Mutating an antibody Fv against a SnoaL-like protein

The target was a SnoaL-like domain-containing protein from Pseudomonadota. Its site consisted mainly of helices near the N-terminus, together with neighbouring loops and a short stretch near the C-terminus.

Target sequence: MTRLSRTDLETHARHWIAAWNAHDVETVLAPFAEDAVFISPLAKQVAGNAQIVGKDALRQYWTDALARVPDLHFELSGTAVDEEAQSVTVFYVSRAGGRVRHACEHMRFREGVQFLGEAYYGSEE

Starting Fv: VH: QVQLQESGPGLVKPSQTLSLTCSFSGFSLTNEAYAVGWIRQPSGKGLEWLAHIYPSDRKIYNPSLKSRLTISKDTSKNQVSLKITSVTAADTAVYFCARIFTLFLKFDSWGQGTLVTVSS VL: DIQMTQSTSSLSASVGDRVTITCRASQSINKALNWYQQKPGKAVKLLIYWADELQSGVPSRFSGSGSGTDYTLTISSLQQEDFATYFCQQYTKGPFTFGQGTKLEIK

Structure prediction before any mutation:
């Protein structure tokens, strides 16, 4: 049974930022389970549903998002790891579509695979 | 203890199909944290990634070889197979299978390789 | 395809030496780079992932660094068992591509 170390979870946060900055949807998707759930208020605005279920739907959603915001760049500002719960929360500054906002993404893992991602958006600069 | 072992024909004639099997233990392809892939190394040359397969049966191929490659799995036997059609001398290599840890797309466990020679 | 170039194909050094092996990508790969060790008669071994993270069970004398297109693997104090060929590999964009290898020979 695969459990991620604290180092794995912290490294994933930095890896996730780098993958987004490379606009590499497949690398972002790689740790997700086939039936993983992603929750985002931006998904509600774009797709009519805050919840996106499944890796194929998420691939399409993120591919479409990157086509709309080709300037996307994230700057890591911090992480919070809960090794017992197998989670990491990534705090970052999002630069996309000419807008700058503080954000975080809460990521939960089970048996070494991400089953949940949840995006939160804070203040805009 | 994770182990992977390749098996193949040793010698294949040009234009035939090369078939390889990877047998592994210490993990299973029901665990979506892992995929299994194939890499080859011609004598005295570098490594070339060929293909890999996920527990979901999603398959990723090297585009330069995609028309000749077929990867498949038998989850209950802990086996992954690769076929390469229409082989030439350029396909002579040591063939490795390896486990991929999907979180970081790293080949974290390798077999020892099996030599396949394509010769008339 | 992204080409990975290891400019040195063979390198000789003595036990105890600090050794640096380089790898250059044909375009920026944003640290999406792994290092492997290949010894004759043995399975290939992952040493470093994501440019600078040490794989579990790998001795701490191995380290990685780099960004953009230029990456290095360093062995801080070379040991007899470090005689091997070392490969870099990128994964930012398919196909996964490897450097041609650097053979480290112990004097």
């Amino acid at each position: 049974m695969t459990r991620l170390s604290r180092t794995d979870l912290e490294t994933h946060a930095r890896h996730w930022i780098a993958a987004w900055n490379a606009h590499d949807v497949e690398t972002v998707l790689a740790p997700f389970a086939e039936d993983a759930v992603f929750i985002s208020p931006l998904a509600k605005q774009v797709a009519g549903n805050a919840q996106i279920v499944g890796k194929d739907a998420l691939r399409q959603y993120w591919t479409d998002a990157l086509a709309r915001v080709p300037d996307l760049h994230f700057e890591l500002s911090g992480t919070a790891v809960d090794e017992e719960a197998q989670s990491v929360t990534v705090f970052y500054v999002s630069r996309a579509g000419g807008r700058v906002r503080h954000a975080c993404e809460h990521m939960r893992f089970r048996e070494g695979v991400q089953f949940l991602g949840e995006a939160y958006y804070g203040s805009e600069e | 203890q994770v182990q992977l072992q390749e098996s193949g024909p040793g010698l294949v004639k040009p234009s035939q199909t090369l078939s390889l099997t990877c047998s592994f233990s210490g993990f299973s392809l029901t665990n979506e944290a892992y995929a299994v892939g194939w890499i080859r190394q011609p004598s005295g040359k570098g490594l070339e990634w060929l293909a890999h397969i996920y527990p979901s049966d999603r398959k990723i191929y090297n585009p330069s070889l995609k028309s000749r490659l077929t990867i498949s799995k038998d989850t209950s036997k802990n086996q992954v197979s690769l076929k390469i059609t229409s082989v030439t001398a350029a396909d002579t290599a040591v063939y490795f299978c390896a486990r991929i840890f999907t979180l970081f797309l790293k080949f974290d466990s390798w077999g020892q390789g099996t030599l396949v020679t394509v010769s008339s | 395809d992204i080409q990975m170039t290891q400019s040195t194909s063979s390198l000789s050094a003595s036990v105890g030496d600090r050794v640096t092996i380089t790898c250059r990508a044909s375009q920026s790969i944003n640290k999406a780079l792994n290092w492997y060790q290949q010894k004759p008669g043995k399975a290939v071994k992952l040493l470093i992932y994501w440019a600078d993270e040490l794989q579990s069970g790998v001795p701490s004398r191995f380290s990685g660094s780099g960004s953009g297109t230029d990456y290095t693997l360093t062995i801080s104090s070379l040991q007899q068992e470090d005689f091997a060929t070392y490969f870099c590999q990128q994964y930012t964009k398919g196909p996964f591509t490897f450097g041609q290898g650097t053979k480290l020979e112990i004097k």

Binder residues are marked HC (heavy chain) or LC (light chain), and unmarked residues belong to the target. Numbering is sequential along each chain. All structures and binding outcomes here came from a model, and none was measured.

Introducing glycine in place of HC Ala33 and isoleucine in place of LC Asn30 sharply decreased predicted affinity relative to the starting Fv, the first reference. HC Ala33 had rested against Gly112, while LC Asn30 only grazed Ala18, Asn21 and Ala22. The design could not be placed reliably, and neither mutation could be singled out.

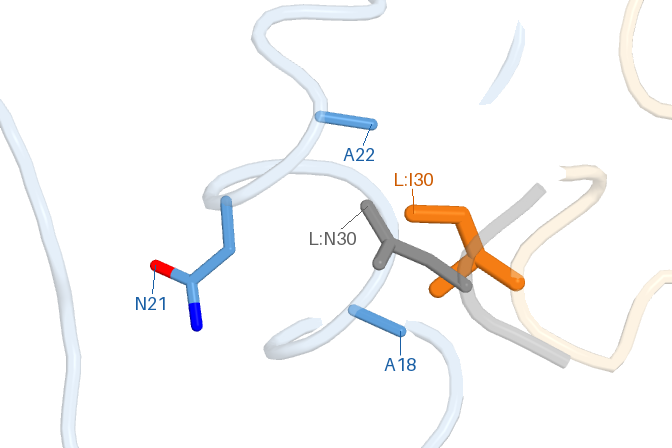
Isoleucine in place of LC Asn30 near Ala18, Asn21 and Ala22, with the old side chain gray, the new one orange and target residues blue. These views use one predicted model apiece and draw its polar contacts as dashes; the description keeps to bonds found in a majority of the models.

With methionine in place of HC Glu32 and glutamine in place of HC Tyr34, the predicted result was a large loss. The original residues had hydrogen-bonded to the Glu34 backbone and to Thr2, respectively. Those bonds may have mattered, but no dependable pose emerged to check.

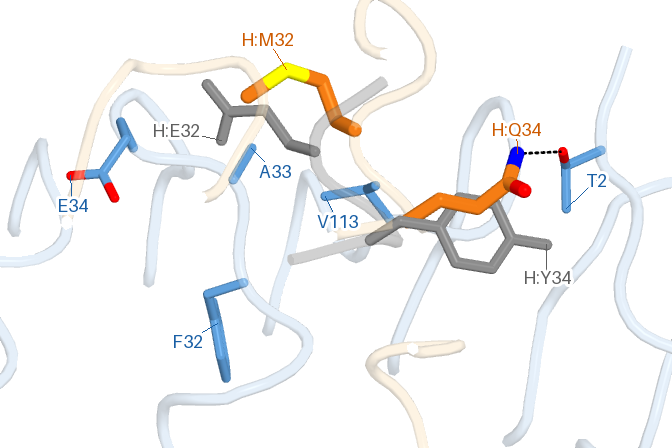
Methionine in place of HC Glu32 and glutamine in place of HC Tyr34, with Thr2, Glu34 and Val113.

The modelled interaction suffered badly with methionine in place of HC Tyr34 and tyrosine in place of LC Trp50. The tryptophan had covered Thr11, Arg14, His15 and Ala18, a helix face that a smaller ring might span poorly. However, the Thr2 partner changed too, and the new arrangement was uncertain.

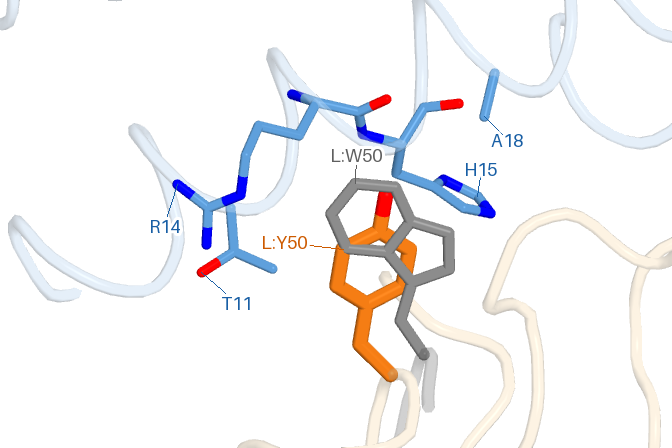
Tyrosine in place of LC Trp50, with Thr11, Arg14, His15 and Ala18.

A design with aspartate in place of HC Ser56 was predicted to bind far more weakly than the reference. The serine had hydrogen-bonded to Glu34. No convincing complex formed in the model, but repulsion between neighbouring carboxylates was a plausible cause.

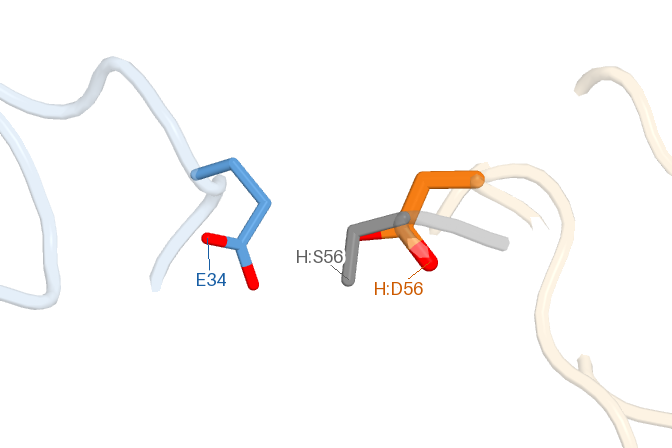
Aspartate in place of HC Ser56, beside Glu34.

Leucine in place of LC Glu53, with arginine in place of LC Thr92, was predicted to be highly detrimental. The glutamate had touched Thr11 and formed a salt bridge with Arg14, which leucine cannot do. LC Thr92 had only brushed Ala22 and Asp24. The new contacts could not be established.

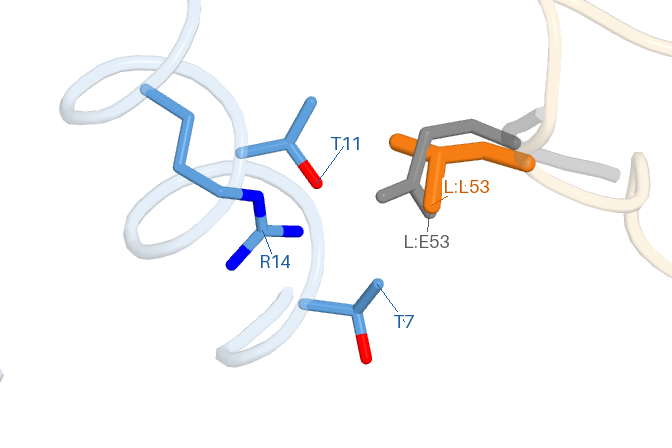
Leucine in place of LC Glu53, with Thr7, Thr11 and Arg14.

With phenylalanine in place of HC Glu32 and serine in place of LC Trp50, the binder was expected to bind much less avidly. Phenylalanine could not keep the hydrogen bond to the Glu34 backbone, and serine offered little of the indole's surface. Either could explain why no trustworthy pose appeared.

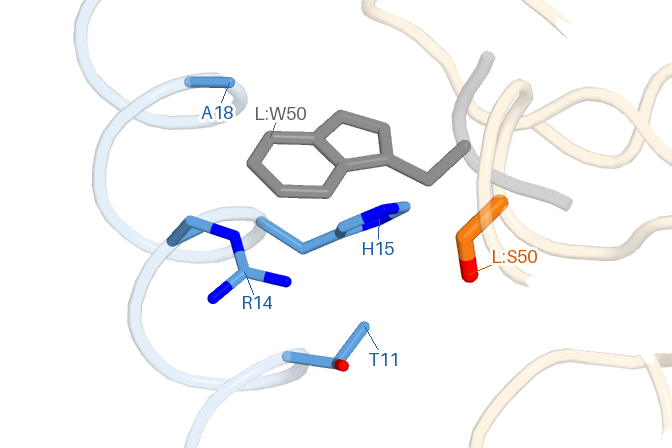
Serine in place of LC Trp50, with Thr11, Arg14, His15 and Ala18.

Introducing valine in place of HC Phe101 and arginine in place of LC Thr92 greatly decreased computed affinity. HC Phe101 had merely skimmed Thr2 and Leu4, and LC Thr92 was similarly peripheral, so the contacts did not explain the failure to settle on a pose. This arginine had now appeared in two losses, though never alone.

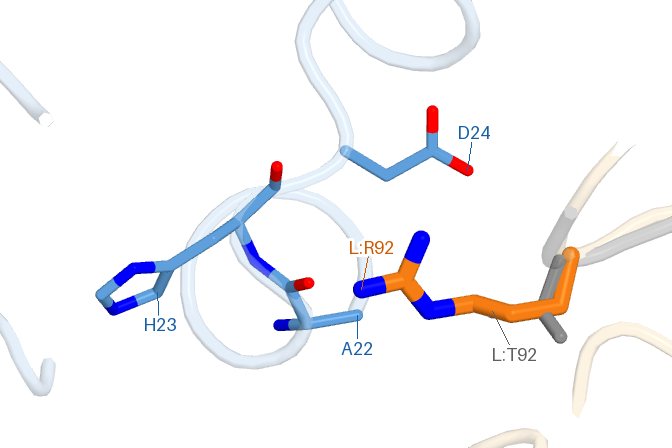
Arginine in place of LC Thr92, laid onto the reference pose, with Ala22, His23 and Asp24.

For methionine in place of HC Thr102, the predicted result was a large gain. Threonine had scarcely reached Ala30 and Pro31, whereas methionine packed against Ala30, suggesting that a longer nonpolar side chain suited this patch. Elsewhere, HC Glu32 gained contact with target Ala33, HC Asn31 lost its hydrogen bond to Thr2, and LC Tyr91 lost its packing against His15. This design became the reference.

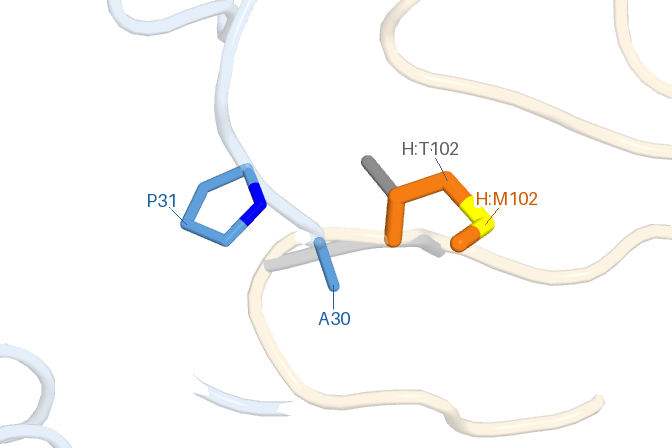
Methionine in place of HC Thr102, with Ala30 and Pro31.

The modelled interaction suffered heavily with tryptophan in place of HC Tyr34 and threonine in place of HC Leu103. Tryptophan kept the Thr2 hydrogen bond and added packing there. The leucine had nestled among Leu4, His12, Pro31 and Phe109, while threonine bonded to the Gly112 backbone but lost Leu4 and Phe109. HC Phe104 also lost His15. Underfilling that largely hydrophobic pocket may have outweighed gains elsewhere, although the mutations were not separated.

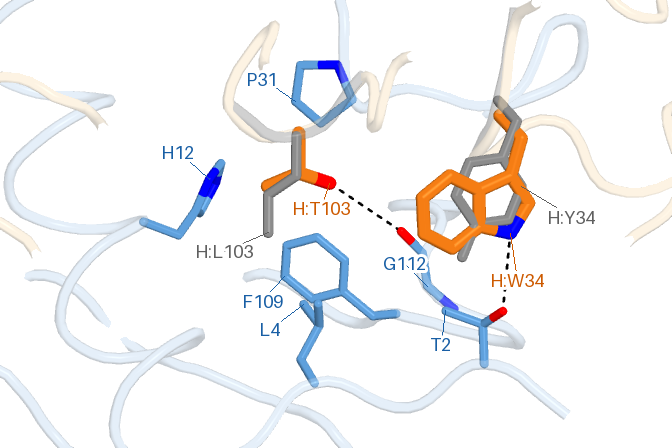
Threonine in place of HC Leu103 and tryptophan in place of HC Tyr34, with Thr2, Leu4, His12, Pro31, Phe109 and Gly112.

A design with leucine in place of LC Tyr91 was predicted to bind far more weakly. Tyrosine had hydrogen-bonded to His15, but leucine, lacking a hydroxyl, hardly touched His15 or Thr27. Despite some new contacts elsewhere, HC Phe104 lost His15, HC Ala33 lost Gly112 and HC Glu32 lost packing against Glu34. The tyrosine may therefore have helped seat the whole Fv.

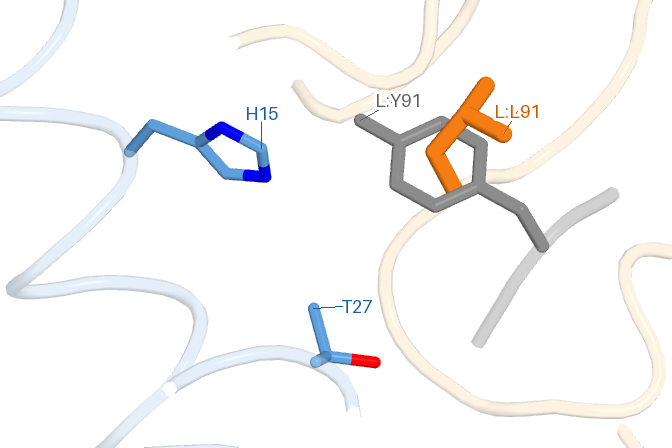
Leucine in place of LC Tyr91, with His15 and Thr27.

Histidine in place of LC Asn30, with glycine in place of LC Lys93, was predicted to be beneficial. Local contacts explained little: histidine lay against Ala22 as asparagine had, and LC position 93 had no steady partner before or after. Farther away, HC Arg58 gained a salt bridge with Asp56 and moved clear of the like-charged Lys55, perhaps offsetting the bond lost between HC Glu32 and the Glu34 backbone. Both mutations were carried into the new reference.

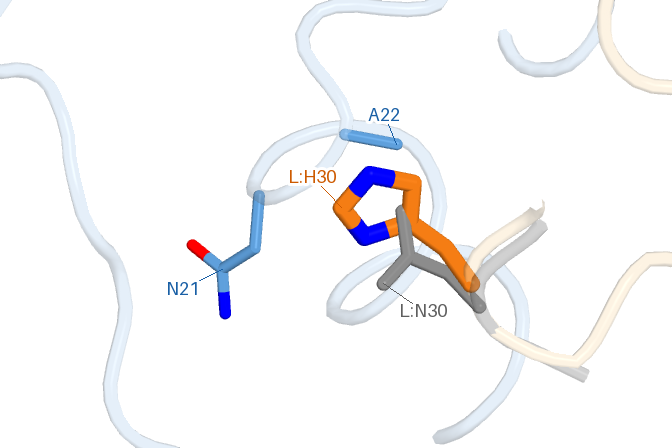
Histidine in place of LC Asn30, with Asn21 and Ala22.

With threonine in place of HC Asn31, the binder was expected to bind about as before. Asparagine had hydrogen-bonded to the backbone and side chain of Glu111 and touched Val113. Threonine kept only the backbone bond, suggesting that the other contacts added little. The reference stayed unchanged.

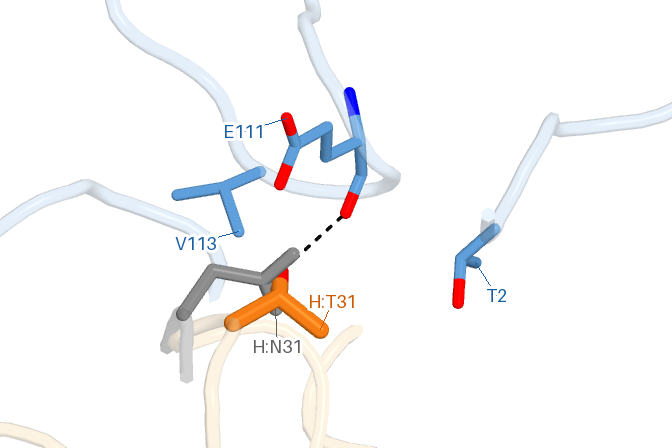
Threonine in place of HC Asn31, with Thr2, Glu111 and Val113.

Introducing methionine in place of HC Ala33 and histidine in place of HC Arg58 steeply decreased predicted affinity. Methionine kept the Gly112 contact and also reached Thr2. Arginine had formed salt bridges with Glu34 and Asp56, despite lying near Arg59, whereas histidine made no lasting contact. Losing those bridges was a likely cause, though the added bulk at HC position 33 could have contributed.

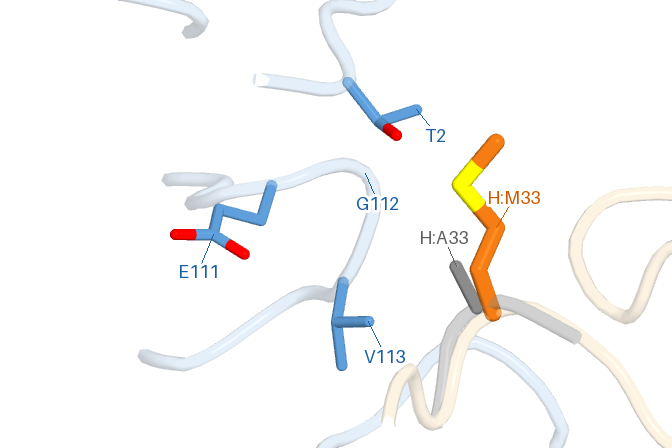
Methionine in place of HC Ala33, with Thr2, Glu111, Gly112 and Val113.

For histidine in place of HC Asn31 and glutamine in place of HC Leu103, the computed result was a loss. Histidine preserved the bonds to Glu111. Glutamine hydrogen-bonded to His12 and touched Pro31 but gave up Leu4 and Phe109, and the HC Arg58 salt bridges also disappeared. Again, a polar contact seemed a poor trade for hydrophobic packing, though neither mutation was isolated.

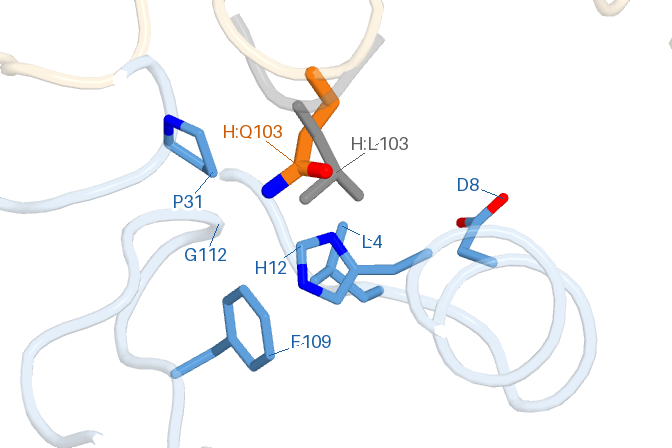
Glutamine in place of HC Leu103, with Leu4, His12, Pro31 and Phe109.

The modelled interaction suffered with glycine in place of LC Tyr49. This framework tyrosine had only grazed Asp8. Glycine made no steady contact, and LC Glu53 lost its packing against Thr11, so the ring may have been supporting the adjacent loop.

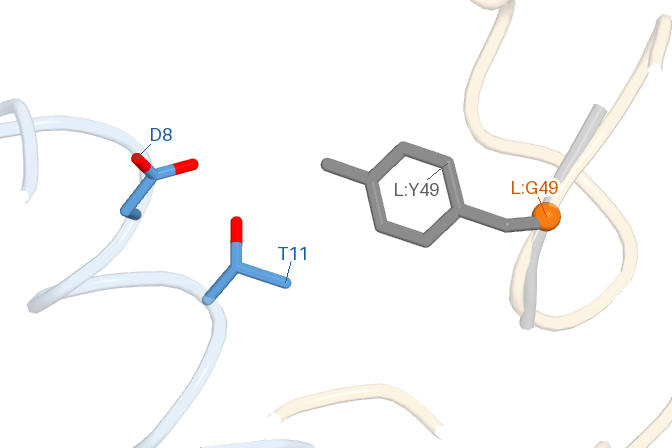
Glycine in place of LC Tyr49, with Asp8 and Thr11.

A design with leucine in place of HC Phe107 was predicted to bind about as strongly as the reference. Neither side chain engaged the target consistently, and the mutation was not kept.

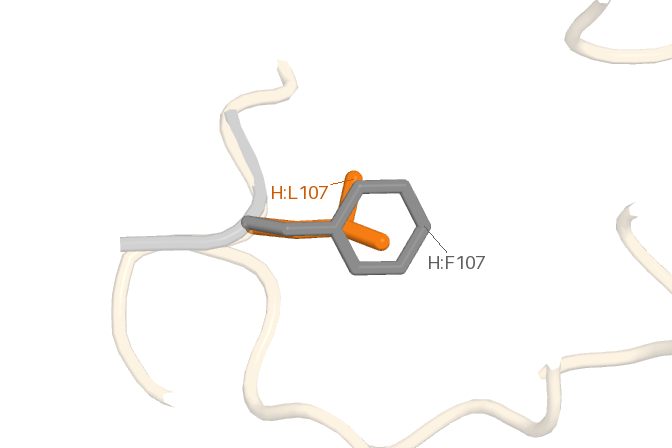
Leucine in place of HC Phe107, with no target residue close enough to draw.

The best design overall carried methionine in place of HC Thr102, histidine in place of LC Asn30 and glycine in place of LC Lys93. It was predicted to bind far better than the start, with a confidently modelled interface.

Final Fv: VH: QVQLQESGPGLVKPSQTLSLTCSFSGFSLTNEAYAVGWIRQPSGKGLEWLAHIYPSDRKIYNPSLKSRLTISKDTSKNQVSLKITSVTAADTAVYFCARIFMLFLKFDSWGQGTLVTVSS VL: DIQMTQSTSSLSASVGDRVTITCRASQSIHKALNWYQQKPGKAVKLLIYWADELQSGVPSRFSGSGSGTDYTLTISSLQQEDFATYFCQQYTGGPFTFGQGTKLEIK

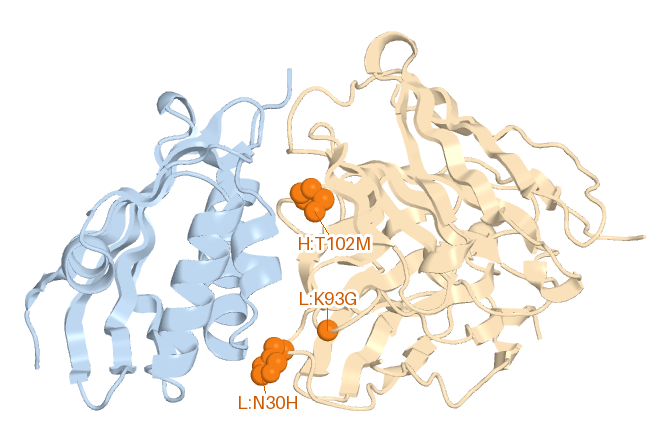
The whole final complex, with the target pale blue, the binder pale orange and side chains that differ from the start as orange spheres.

The predictions favored a hydrophobic HC CDR3 at the centre of the site: HC Met102 against Ala30, HC Leu103 among Leu4, His12, Pro31 and Phe109, HC Phe104 along the helix from Asp8 to His15, and HC Leu105 against Thr27 and Ala30. The methionine was the only gain traced to a single mutation, and the last two positions were never varied. Beside them, the preferred design kept a broad aromatic at LC Trp50 and a hydrogen-bonding ring at LC Tyr91, facing His15.

Around that centre, the predictions favored complementary charges, with LC Glu53 facing Arg14 and HC Arg58 facing Glu34 and Asp56, and they preferred LC His30 and LC Gly93 as a pair. They tolerated modest changes at HC positions 31 and 107. They disfavored aspartate at HC position 56, leucine at LC position 91 and glycine at LC position 49. On the weaker evidence of paired mutations, they also argued against polar residues at HC position 103, smaller ones at LC position 50, arginine at LC position 92, removing the salt bridges, or disturbing HC positions 32 to 34.